Designing a minibinder against a YlxR family protein

The target is a YlxR family protein from Clostridia: MPRKVPQRMCVTCRTMKSKRELIRIVLSQDGSVMLDATGKKPGRGAYVCRSRTCIAQAVRAHRLDKGLKTAVGADVIDQLIKEMEALPEHDPTDTDNEEDTGSGR

The starting minibinder is: HLSLEELVEIAEEQSEFFTSFVGDLINSGEFSEATQKLVEKLKKEALEFFDEVLKKLDEAGDKELKEYIQDHKDAIEEQFDNYLMAAQ

All structures and binding outcomes here are predictions from a modelled interface, not measurements.

What happens if the binder takes E64R and D71L in helix 3? Predicted binding is much weaker, and the start remains the running best. E64 only grazes the target, but D71 forms salt bridges with target R8 and K19. Leucine cannot pair with either charge, which may be why the variant has no reliable placement.

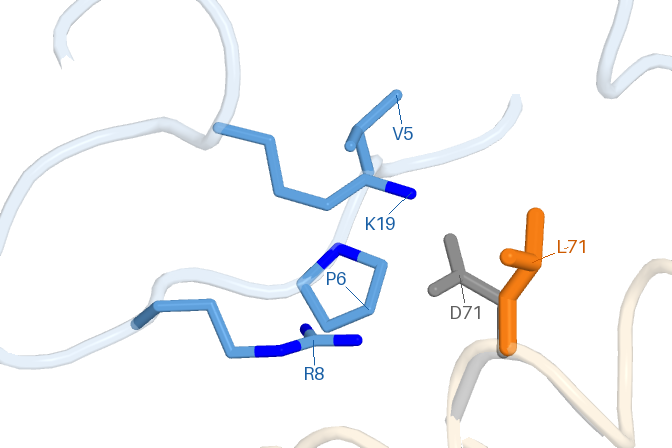
D71L overlaid on the earlier pose, with the old side chain gray, the new one orange, and target P6, R8 and K19 blue. Here and below, any dashes link polar atoms that lie close in one sampled model; the discussion ignores those that don't recur across predictions.

How about I26Q with A75E? The pair is computed to be highly unfavorable and is dropped. Binder I26, in helix 1, rests against target M9 and R14, and A75, in helix 3, against target P6 and R8. The model finds no convincing arrangement, perhaps because both spots suit nonpolar side chains.

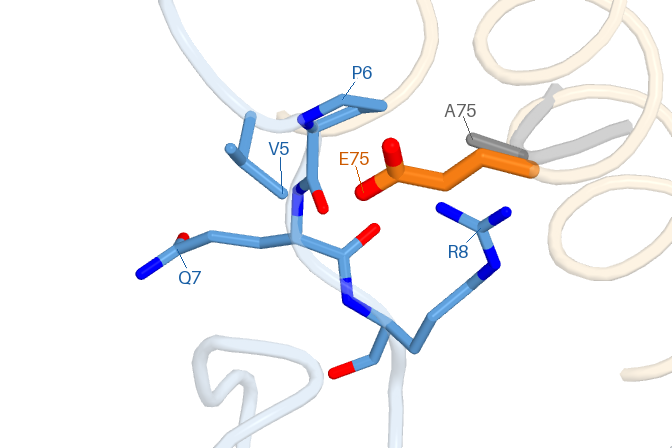
A75E on the earlier pose, beside target P6, Q7 and R8.

What do T19Q and G23A in helix 1 do alongside Y68F and N82Y in helix 3? Predicted binding is stronger, and this becomes the running best. Binder positions 19, 23 and 82 previously made little contact; now Q19 and A23 meet target M16, while Y82 covers target M9, V11 and K66. F68 keeps its contact with target R3 and adds K4. Fuller coverage of a nonpolar patch probably helps, though no single change can claim the credit.

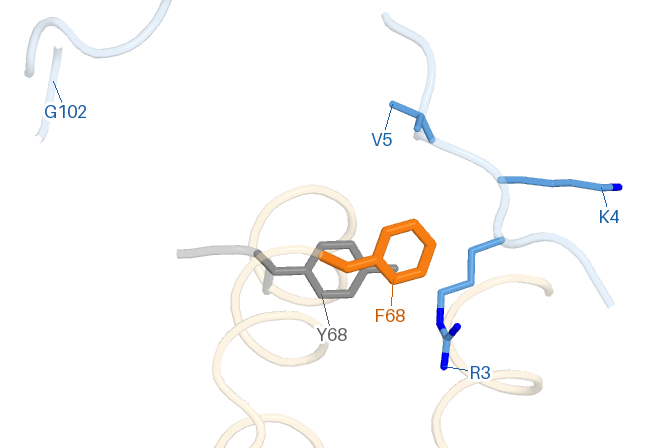
Y68F beside target R3, K4 and V5.

Suppose the binder now takes E16D and E78F? It is far less likely to bind, by the model, and neither change stays. E16 only brushes target K4, whereas E78 forms a salt bridge with target R8. The variant cannot be placed with confidence, and losing that charge pair is a plausible cause.

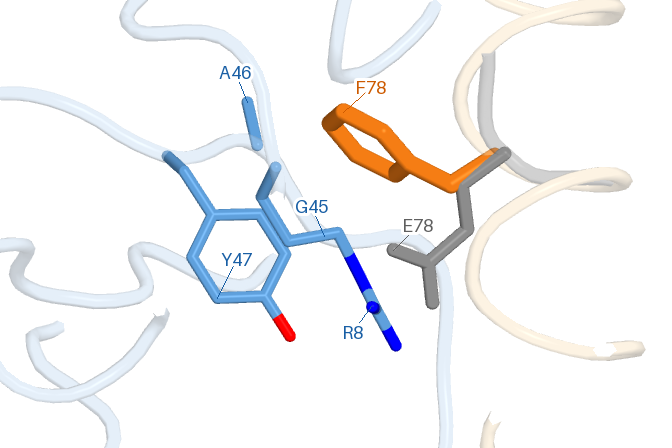
E78F on the earlier pose, near target R8, A46 and Y47.

And E16V with F68H? This variant is computed to be favorable, so both changes carry forward. V16 packs against target K4, which glutamate hardly reached, while H68 keeps target R3 but gives up K4. Binder E5 also gains a salt bridge to target R3, although E12 loses a backbone hydrogen bond to target K4. Valine may suit the hydrocarbon stretch of that lysine.

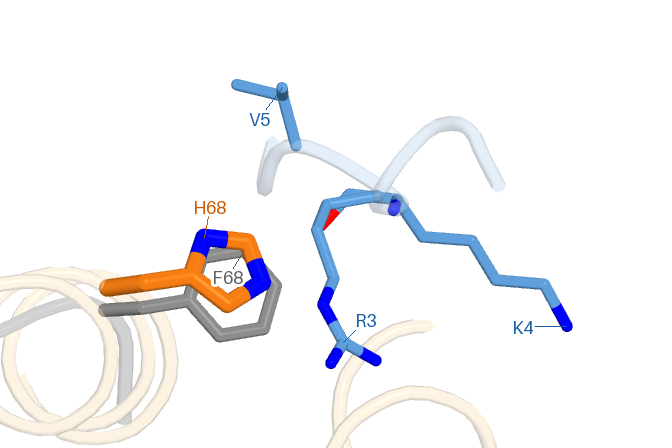
F68H beside target R3, K4 and V5.

What comes of D74Y and A75R, neighbors in helix 3? Predicted binding is far weaker, and the running best stands. D74 scarcely meets target R8, but A75 sits against both P6 and R8 of the target. No dependable pose emerges; arginine probably crowds this spot and brings a positive charge next to another.

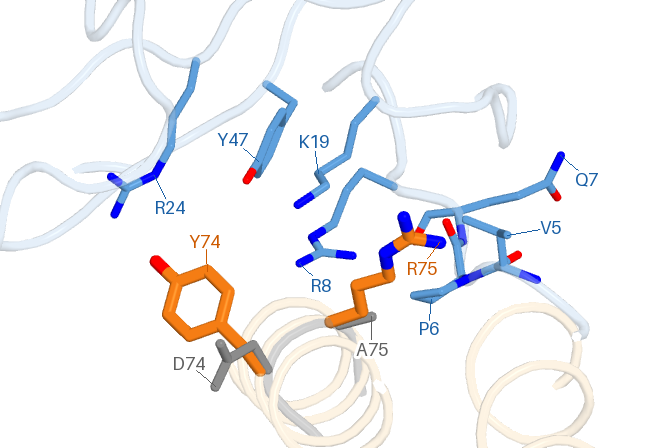
A75R and D74Y on the earlier pose, near target P6, R8, K19 and Y47.

How does a variant with E5K, E12A, I26T and A75K fare? It is computed to be strongly unfavorable and is set aside. Binder E5 and E12 both pair with target R3, and these changes remove both acids. They also shrink the side chain against target M9 and put a lysine near target R8. Any of these could explain why the model cannot settle on a complex.

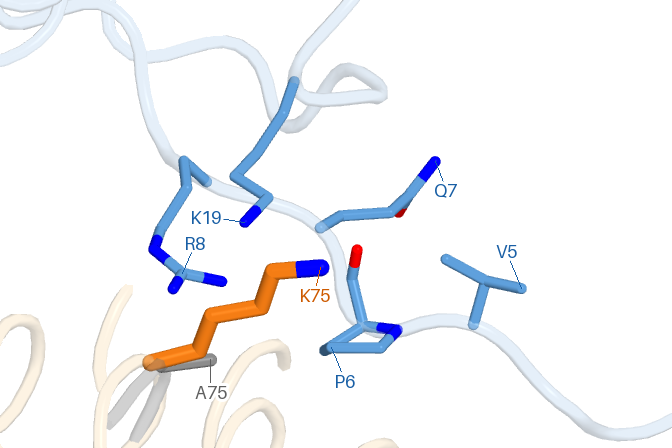
A75K on the earlier pose, beside target P6, R8 and K19.

What about E12D, Q19R, L65A and D71E? The variant is much less likely to bind, by the model, and is discarded. Binder Q19 lies against target P6 and M16 and hydrogen bonds to the backbone of Q7, while L65 contributes little contact. The new pose is uncertain, but arginine may be unwelcome on this basic surface, and resizing the two acids may misalign their salt bridges.

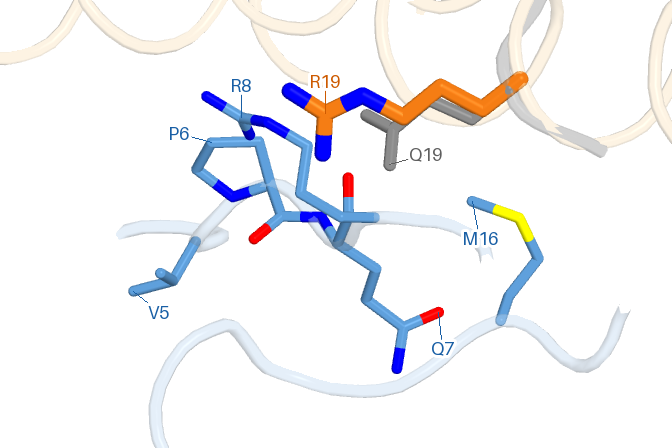
Q19R on the earlier pose, near target P6, Q7 and M16.

Where do N27W and H68D lead? To much weaker predicted binding, so the running best is unchanged. Binder N27 hydrogen bonds to the backbone of target R14; tryptophan instead lies against target T12 and Q57, and the binder shifts. D68 gains a salt bridge with target R3, but E5 loses its own, and A75 and Y82 lose contact with target P6 and K66, respectively. The new contacts apparently fail to repay those losses.

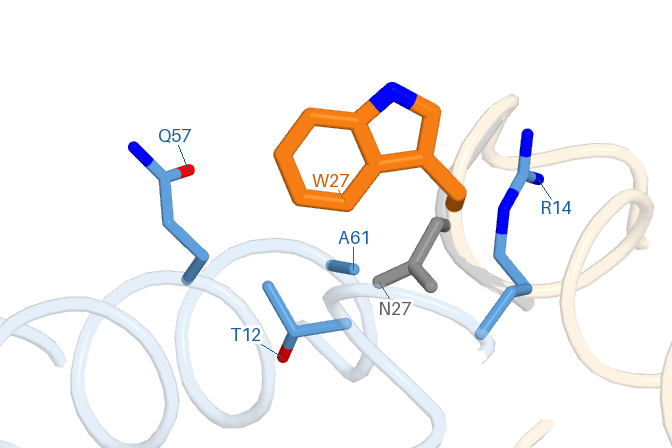
N27W with the old binder overlaid on the new pose, near target T12, R14 and Q57.

What if E12H, E13A, N27H and Q79M come together? The set is computed to be unfavorable and is not kept. H27 retains the bond to the target R14 backbone and adds packing, and M79 reaches target M9 and M16 better than glutamine does. However, binder positions 5 and 12 lose their salt bridges to target R3, while E64 gains one. That exchange may be costly, though the contacts give no clear explanation.

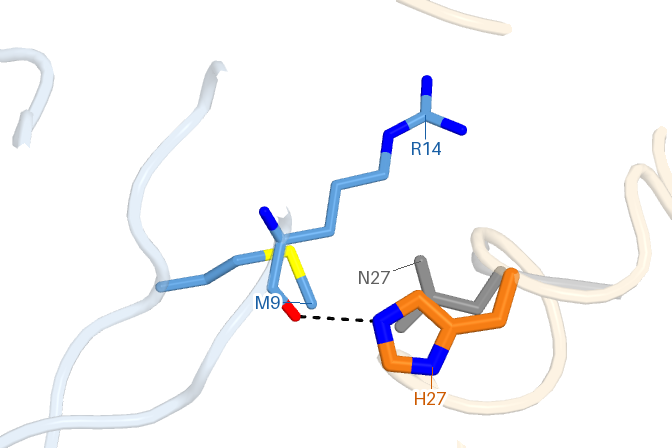
N27H beside target M9 and R14.

How do two amides, I26Q and D71N, affect things? Predicted binding is far weaker, and both are dropped. Asparagine is about the size of aspartate but lacks the charge that pairs with target R8 and K19, and glutamine puts a polar group by target M9. Either could account for the lack of a trustworthy pose.

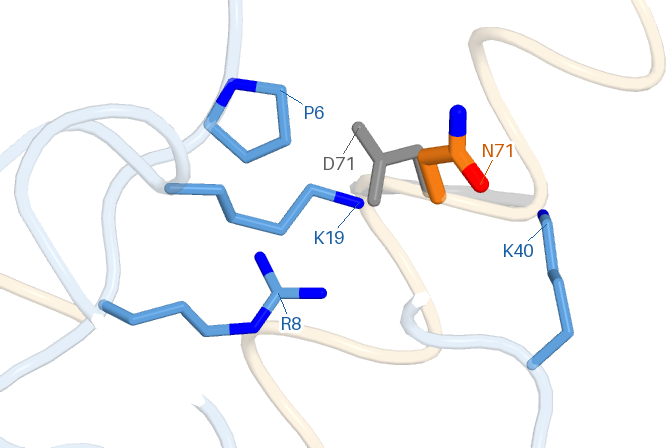
D71N on the earlier pose, near target P6, R8 and K19.

What follows from D71E with A75Y? This is computed to be very unfavorable, leaving the running best in place. Both original residues sit against target P6 and interact with R8, and the model cannot position the variant securely. The negative charge survives, so the trouble may be glutamate's extra length, tyrosine's bulk, or both.

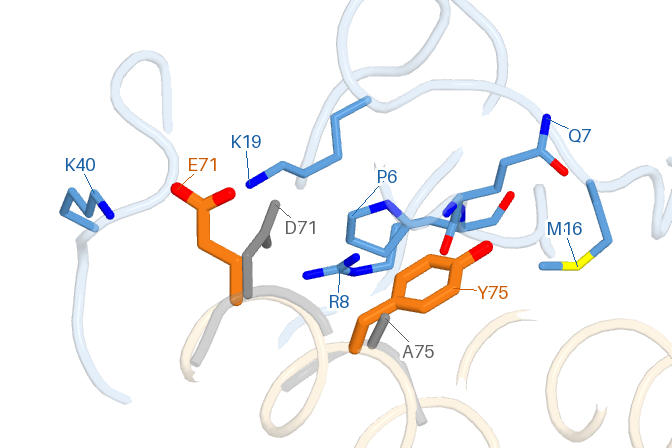
A75Y and D71E on the earlier pose, beside target P6, R8 and K19.

And if H68Y accompanies E78F? The binder is far less likely to bind, by the model, so neither is retained. Y68 still lies against target R3 and adds a hydrogen bond to the K4 backbone. F78 finds target V11 and A46 but gives up the salt bridge with R8, and binder H72 and A75 lose some packing. Both variants containing E78F fare badly, suggesting that charge matters more here than nonpolar contact.

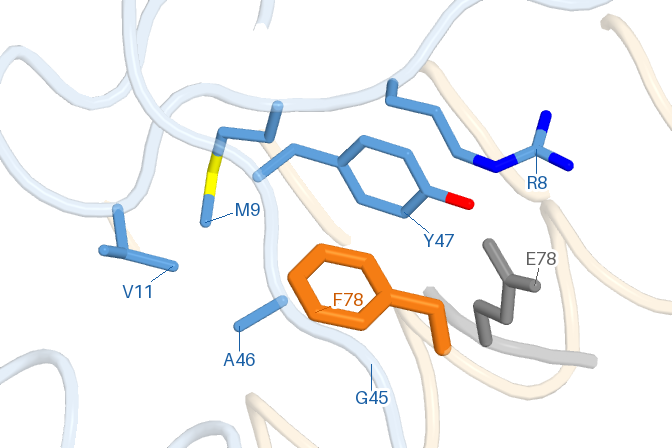
E78F among target R8, V11, A46 and Y47.

What do M85Q and A86S do near the end of helix 3? They are computed to be favorable and join the running best. Q85 lies against target K66 and K69 just as methionine does, and S86, like alanine, only skims K66. Binder H72 even loses its packing against target K4. Polar side chains may suit these lysines, but the contacts do not explain the gain.

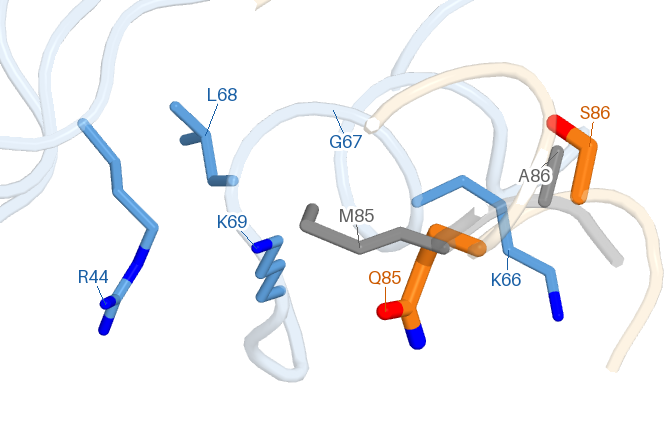
M85Q and A86S near target K66, G67 and K69.

How do two leucines, Q79L and S86L, work out? Predicted binding is stronger, and both carry forward. Where Q79 packs only against target M16, L79 also engages M9. L86 rests on target R14 and K66, where serine made almost no contact. Added nonpolar packing is the likely benefit, although the two changes are not tested separately.

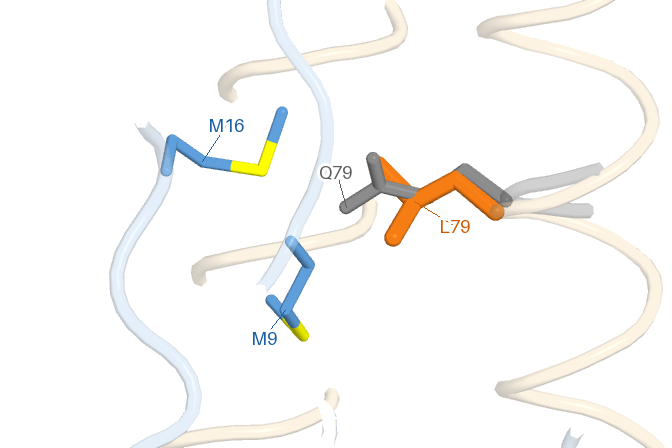
Q79L beside target M9 and M16.

What, then, of D71I and H72L? This pair is computed to be highly unfavorable and is rejected. Binder D71 holds salt bridges to target R8 and K19, H72 hydrogen bonds to the target K4 backbone, and both touch target P6. Nonpolar side chains cannot supply those polar links, which probably explains why no clear binding arrangement appears.

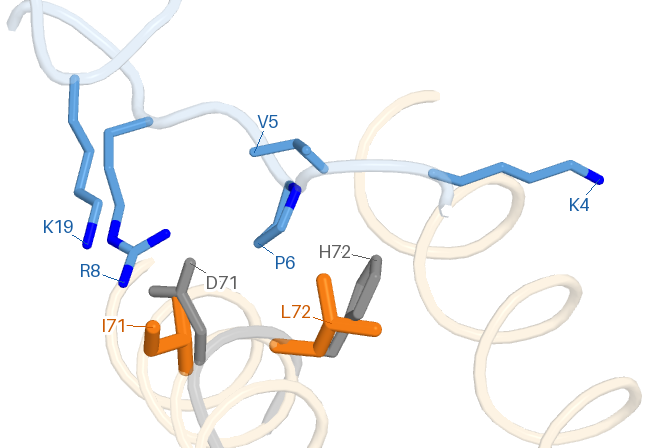
D71I and H72L on the earlier pose, near target K4, P6, R8 and K19.

The best design overall carries E16V, T19Q, G23A, Y68H, Q79L, N82Y, M85Q and A86L, and its predicted binding is much stronger than that of the start. Its sequence is: HLSLEELVEIAEEQSVFFQSFVADLINSGEFSEATQKLVEKLKKEALEFFDEVLKKLDEAGDKELKEHIQDHKDAIEELFDYYLQLAQ

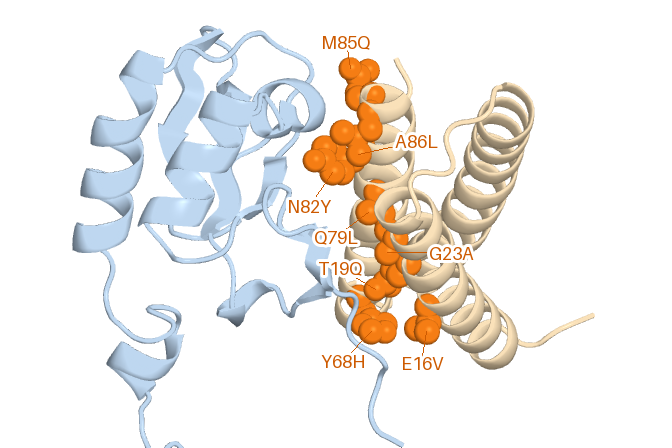
The whole final complex, with the target pale blue, the binder pale orange, and side chains that differ from the start as orange spheres.

So what does this target want from a binder? The predictions favor acids facing its basic residues: D71 against target R8 and K19, E78 against R8, and E5 and E12 against R3. In the final model, binder D81 also pairs with target R44 and K69. They favor covering the target patch of M9, V11 and M16 with A23, I26, L79 and Y82, and laying V16 and L86 along target K4 and K66, respectively. Polar Q19, N27 and H72 supply hydrogen bonds to the target backbone, while H68 rests against target R3 and Q85 against K66 and K69.

The predictions also favor keeping binder position 75 small and position 71 an aspartate, since every variant that alters either is computed to be far worse. They argue against polar replacements for I26, phenylalanine at 78, tryptophan at 27, and new positive charges facing the target. Because every variant combines changes, these preferences are inferences, firmest where the same position fails in several different combinations.